# Tuning a minibinder against a DsrE/DsrF-like protein

Target, a DsrE/DsrF-like family protein from Halobacteriales: MQTVFHLGSADRAARALSNARNLLGDETVRVDAVAVVANGDGVRALLRRGEYREDVADLGGRVDFLACANSLDRYDLTPDDLADGVDVVSSGVGELTRLQSGGYAYVKP

Starting minibinder, 76 residues: MSALAAEVFSLIAEIARKYPRYYPPIATQMAWYLEERARAAANGNGNGDDDDDDDFDDFDLEGFRDFLRQLLAESQ

Predicted starting complex, target first:
């Protein structure tokens, strides 16, 4: 099973991360991949100095954290502002589309 | 309505014909786009002052157009 969590707002980050942790910890489910794609305000949840930096570090070995480059630009952020291990994609919506085409289930917390 | 949106819908139609496996995820993202448009229209009635700040497009329609263009170019 492959799941992508769409994080469109920083105020939804706690639920998105909790859902990802619960999925990874569910012994009744074979999890092949988990991704979190952040766009818009949601990119602020993946900041190096952000409230969730420890959650991102903890999950970074098992969850692919992906930030939309266009969203970073809109908030005057750069990839250097992101927590370690967060990858940047050219378009969050494009990445969501590509992952779903590759078999990811789409969950918007 | 806008030229950007018209281009996106044209690209979607072409992709749906050539690569039908992409249509369900594209439809999912277009539902998100329409939801954002509806939310912006409802909340944009605070137009006494600051509609430009509400113009942040979380969907990123331009990025989606670029993604769809790239998808078609890779397959040609």
């Amino acid at each position: 099973m492959q799941t992508v969590f769409h994080l469109g707002s920083a105020d939804r980050a706690a639920r998105a991360l909790s859902n990802a942790r619960n999925l990874l910890g569910d012994e009744t489910v074979r999890v092949d991949a988990v991704a979190v794609v952040a766009n818009g305000d949601g990119v602020r949840a993946l900041l190096r100095r952000g409230e969730y930096r420890e959650d991102v570090a903890d999950l970074g070995g098992r969850v692919d954290f992906l930030a939309c480059a266009n969203s970073l630009d809109r908030y005057d952020l750069t990839p250097d502002d992101l927590a370690d291990g967060v990858d940047v994609v050219s378009s969050g919506v494009g990445e969501l589309t590509r992952l779903q085409s590759g078999g990811y289930a789409y969950v918007k917390p | 309505m806008s030229a950007l949106a018209a281009e996106v819908f044209s690209l979607i139609a072409e992709i749906a014909r050539k690569y039908p496996r992409y249509y369900p995820p594209i439809a999912t993202q277009m539902a998100w786009y329409l939801e954002e448009r509806a939310r912006a229209a409802a909340n944009g009635n605070g137009n006494g002052d600051d509609d430009d700040d509400d113009d942040f497009d979380d969907f990123d329609l331009e990025g989606f157009r670029d993604f769809l263009r790239q998808l078609l170019a890779e397959s040609q």

The site combines a helical stretch of the target (V93, G94, T97, R98, Q100, S101), strand residues H6, N39 and Y106, and a polar patch at N70 and R74. The binder sets helices 2 and 3 against this surface, and an acidic loop reaches the polar patch. All structures and binding effects here are inferred by computation, not observed.

Each step mutates the baseline, the best binder design so far.

## Step 1: I15A/M30L/R69E

What happens when three residues with no steady target contact change?

Prediction: The variant scores below the baseline. It cannot be placed reliably on the target, and contacts do not explain why; the binder's own fold may be disturbed.

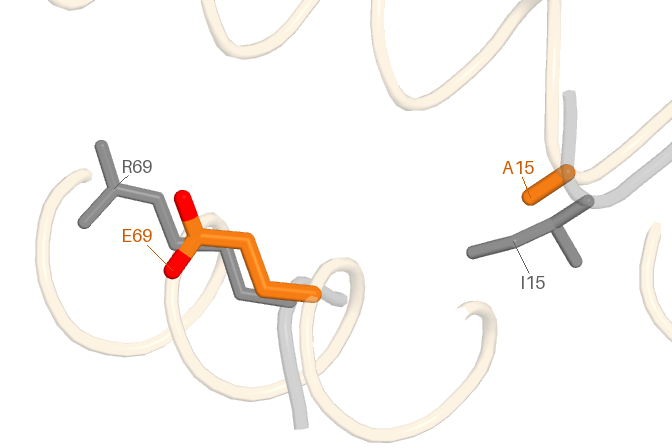
I15A and R69E, with no target residue near enough to draw; close-ups show old side chains gray, new ones orange and target residues blue. The close-ups each come from a single predicted structure, whose polar contacts are dashed; the text goes by what most predictions agree on, which may be fewer bonds.

## Step 2: Q29Y/D55Q/F67T

What if helix 2, the loop and helix 3 change together?

Prediction: A far weaker binder is expected, with no dependable pose. In the baseline, Q29 touches target V93, D55 makes a backbone hydrogen bond to target R74, and F67 covers target G94, T97 and R98. Any of the mutations could be responsible.

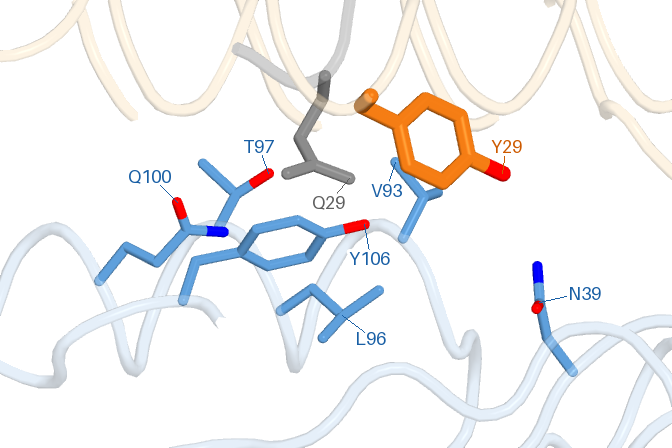
Q29Y near target V93, L96 and Y106.

## Step 3: F64M

How does methionine compare with phenylalanine at position 64?

Prediction: It scores below the baseline, and its placement is uncertain. F64 rests on target V93, which a rigid ring may cover better than a flexible chain.

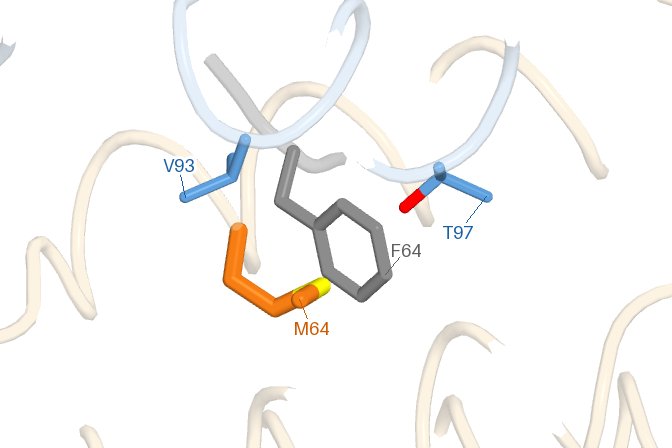
F64M beside target V93 and T97.

## Step 4: Y22N

What does a small amide do at position 22?

Prediction: The design falls far below the baseline and has no reliable pose. Y22 leans on target S101, and asparagine may be too short to replace it.

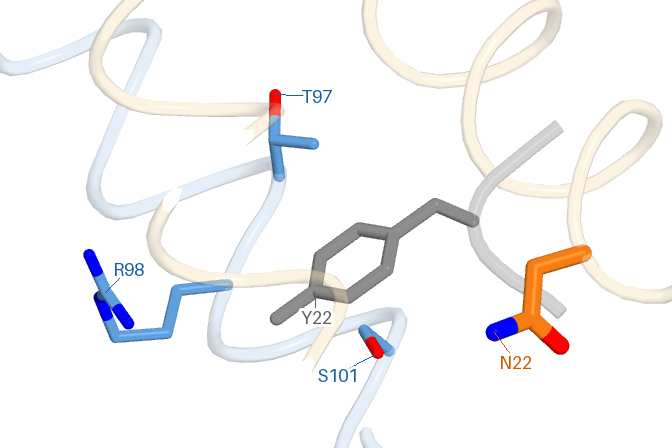
Y22N, overlaid on the baseline pose, with target T97, R98 and S101.

## Step 5: W32L

Can leucine stand in for tryptophan?

Prediction: This is expected to be a much weaker binder. W32 spans target H6, N39 and V93, whereas the variant has no clear placement, suggesting that this patch needs a broad ring.

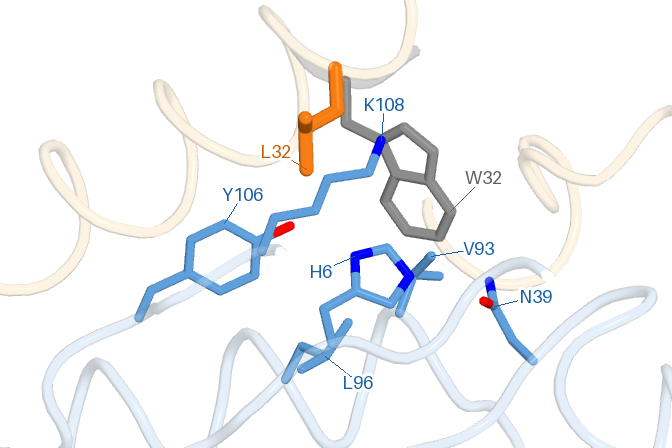
W32L facing target H6, N39 and V93.

## Step 6: R17E/W32Y/D57G

What about tyrosine there, with mutations in helix 1 and the loop?

Prediction: The trio scores above the baseline and replaces it. Y32 keeps tryptophan's partners, reaches target K108 and hydrogen-bonds to target N39. G57 retains the backbone bond to target R74, and position 17 stays off the interface.

Binder D58 trades its backbone bond to target N39 for contacts with target G40, D41 and R74, while binder Q29 leaves target V93. The tyrosine hydroxyl plausibly helps, but its effect is not isolated.

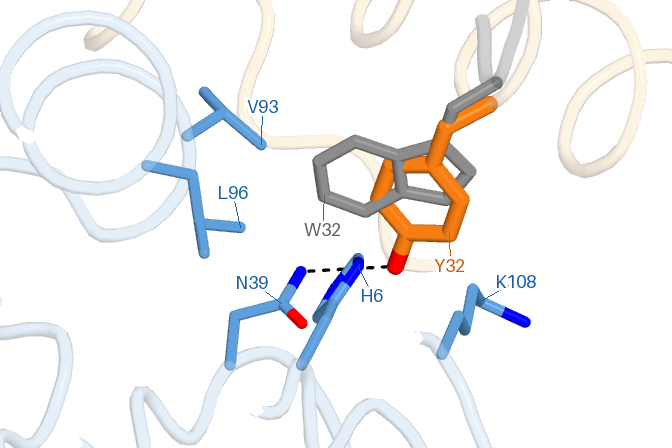
W32Y among target H6, N39, V93 and K108.

## Step 7: F59L

Does the loop's phenylalanine exchange freely with leucine?

Prediction: The mutation scores far below the baseline and leaves the pose unresolved. F59 lies against target V93. Both side chains are hydrophobic, so shape or size probably matters.

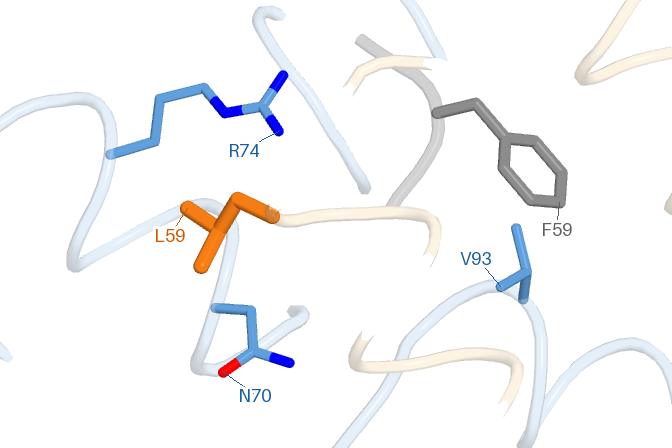
F59L, overlaid on the baseline pose, with target N70, R74 and V93.

## Step 8: Y22L/P25Y/Y32W

How does helix 2 respond to a reshaped face?

Prediction: Much weaker binding is expected, and no reliable pose emerges. The mutations remove the ring beside target S101, put bulk where proline fits against target T97, Q100 and S101, and replace the tyrosine bonded to target N39. Their effects cannot be separated.

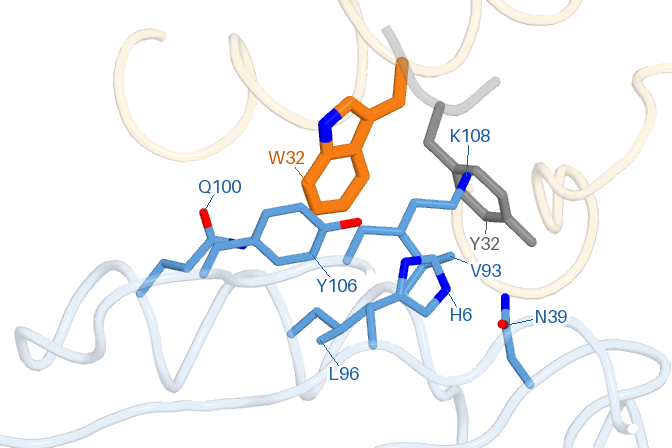
Y32W near target H6, N39 and K108.

## Step 9: Q29M

What if glutamine gives way to a nonpolar chain of similar length?

Prediction: Q29M is expected to be a stronger binder and becomes the baseline. Q29 touches only target L96, while M29 reaches target V93, L96 and Y106, a hydrophobic cluster that likely suits it better. Binder D60 also gains a hydrogen bond to target S91.

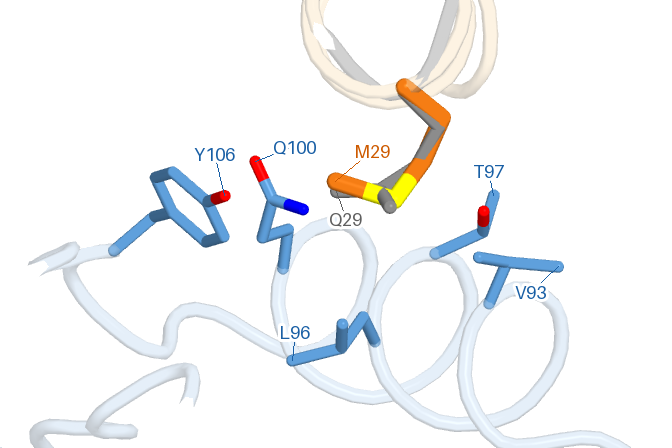
Q29M with target V93, L96 and Y106.

## Step 10: F64M

How does this mutation fare on the current baseline?

Prediction: It scores far below. M64 still touches target V93, so the contacts alone do not explain the drop. As in step 3, the ring's shape may matter.

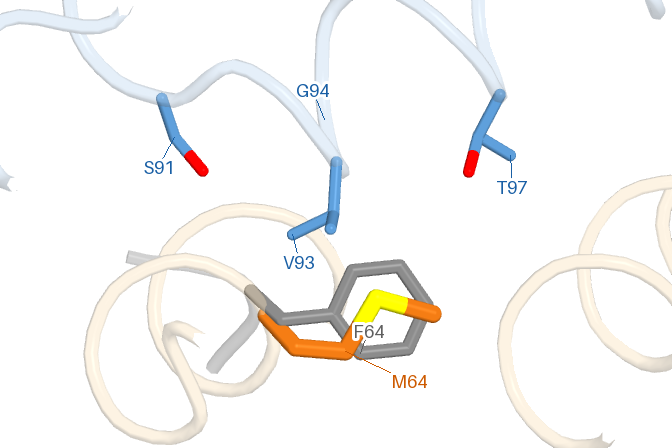
F64M near target S91, V93, G94 and T97.

## Step 11: G57E/F67H/E74R

What follows from two charge changes and a histidine?

Prediction: The result is expected to be a far weaker binder. Position 57 loses its backbone bond to target R74, and binder E74's salt bridge to target R98 disappears, while H67 keeps phenylalanine's partners. Binder E35 also loses a salt bridge to target K108, and binder D58 shifts a hydrogen bond from target D41 to N39. The lost polar links are plausible causes.

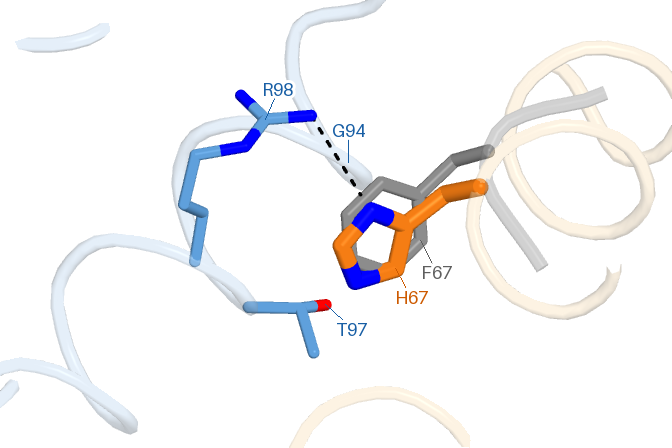
F67H against target G94, T97 and R98.

## Step 12: F59Y

What does a hydroxyl do on the loop's ring?

Prediction: F59Y scores below the baseline. The ring stays on target V93, but binder Y32 loses packing on target N39, and binder E35 and D60 lose their links to target K108 and S91. The hydroxyl may shift the surrounding fit.

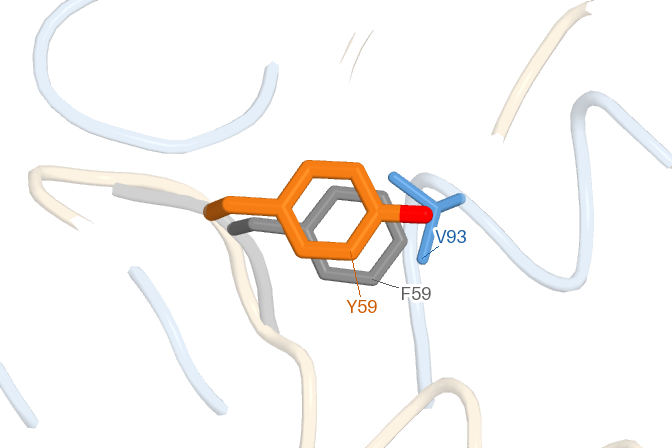
F59Y beside target V93.

## Step 13: D58Q/F59H/E74K

What if two acids and the loop's ring are replaced?

Prediction: The variant lands far below the baseline, without a trustworthy pose. It gives up the acids that pair with target R74 and R98, and makes the ring facing target V93 polar. Earlier results at position 59 make F59H a suspect, though not a proven one.

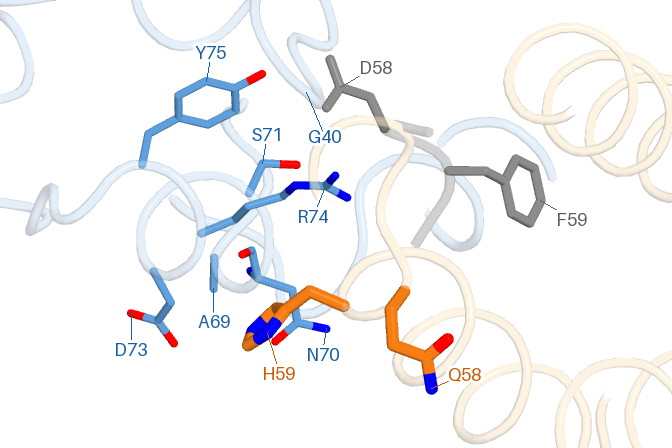
D58Q and F59H, overlaid on the baseline pose, with target G40, N70, R74 and Y75.

## Step 14: F64Y

How does tyrosine fare at position 64?

Prediction: A stronger binder is expected, and F64Y joins the baseline. The ring keeps target V93, adds target G94 and hydrogen-bonds to target T97. These gains apparently outweigh the loss of binder E35's link to target K108 and binder D60's to target S91.

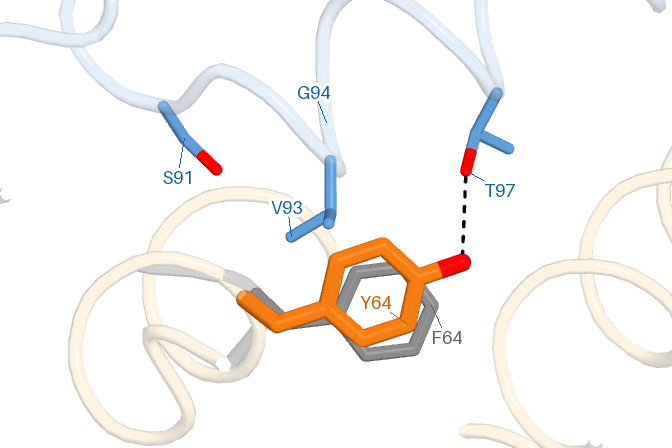
F64Y with target V93, G94 and T97.

## Step 15: F67H

What does histidine at 67 do alone?

Prediction: It scores about level, so the baseline stays. H67 keeps target G94 and T97 but leaves target R98, which also loses its salt bridge with binder E74. Helix 2 sheds some packing, while binder D60 regains target S91. This tolerance points toward the other mutations in step 11, although the baseline differs.

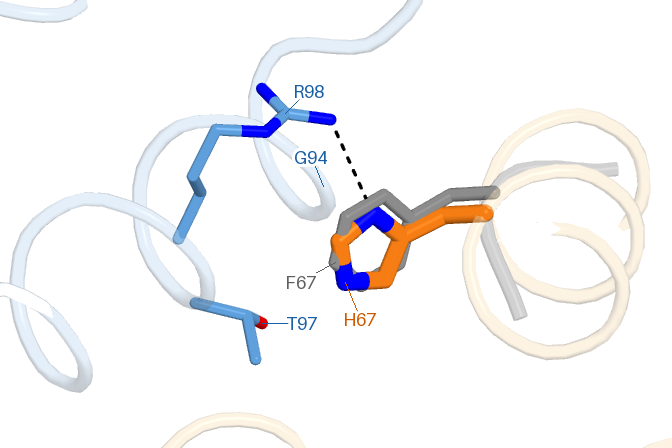
F67H beside target G94, T97 and R98.

## Step 16: I15V/Y19L/P24R

What comes of three mutations outside the contact surface?

Prediction: Together they score above the baseline and are carried forward. None touches the target steadily, before or after, though binder T28 gains packing on target Q100. The contacts explain little, and the effect may be indirect.

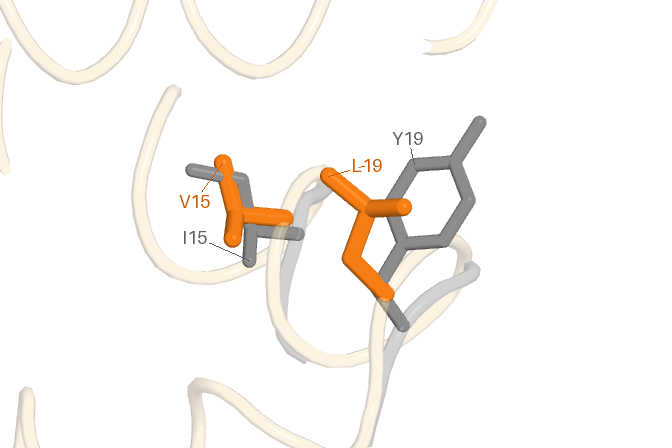
I15V and Y19L, with no target residue near enough to draw.

## Step 17: I26V/Y32W/D60E

What if tryptophan returns alongside a valine and a longer acid?

Prediction: The combination is expected to be a weaker binder. W32 keeps the packing but lacks the hydrogen bond to target N39. E60 leaves target N70 for N39, G40 and S71, and position 26 still only grazes target T97. Among other shifts, binder G57 loses its backbone bond to target R74. Either the ring swap or the rearranged loop could be the cause.

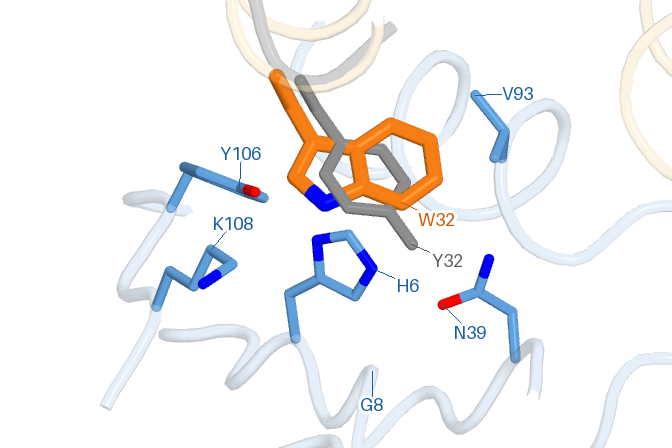
Y32W among target H6, N39, V93 and K108.

## Step 18: D58Q

Does the charge at position 58 matter?

Prediction: Binding is expected to be about the same, and the baseline is kept. Q58 loses the salt bridge to target R74 and the hydrogen bond to target Y75. It keeps target G40 and D41 and adds a backbone bond to target N39, which may compensate.

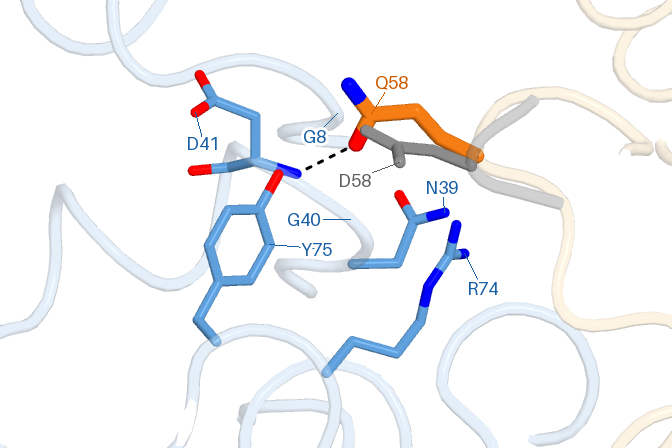
D58Q with target N39, G40, D41, R74 and Y75.

## The resulting design

The best design comes from step 16, carries I15V/R17E/Y19L/P24R/Q29M/W32Y/D57G/F64Y, and scores far above the start, with a confidently modelled interface.

Final sequence: MSALAAEVFSLIAEVAEKLPRYYRPIATMMAYYLEERARAAANGNGNGDDDDDDDFGDFDLEGYRDFLRQLLAESQ

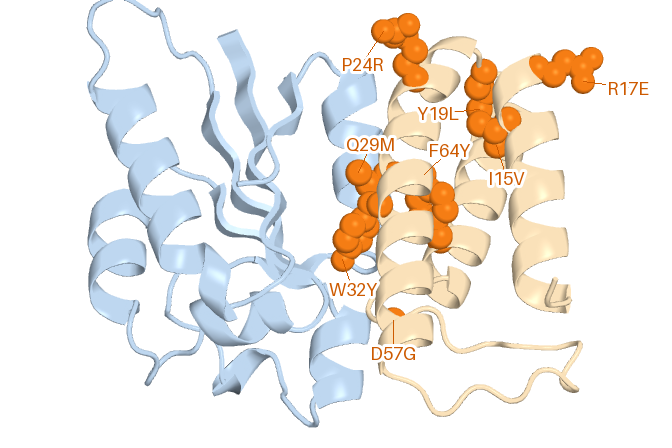
The final complex, with the target pale blue, the binder pale orange and mutated side chains as orange spheres.

## What this target wants

The predictions favor surrounding target V93 with methionine at binder position 29, phenylalanine at 59, and tyrosines at 32 and 64. Added hydroxyls seem useful where they find partners, here target N39 and T97. They also favor keeping binder Y22 by target S101 and, less certainly, compact P25 beside it.

The favored loop meets target R74 through a backbone bond at G57 and target N70 through D60, though neither position is tested alone. Binder position 58 accepts glutamine, and 67 accepts histidine.

The predictions disfavor removing the rings at binder positions 22, 32, 59 and 64, or adding a hydroxyl at 59. A positive charge at binder position 74, near target R98, also looks risky, but that evidence comes only from combined mutations.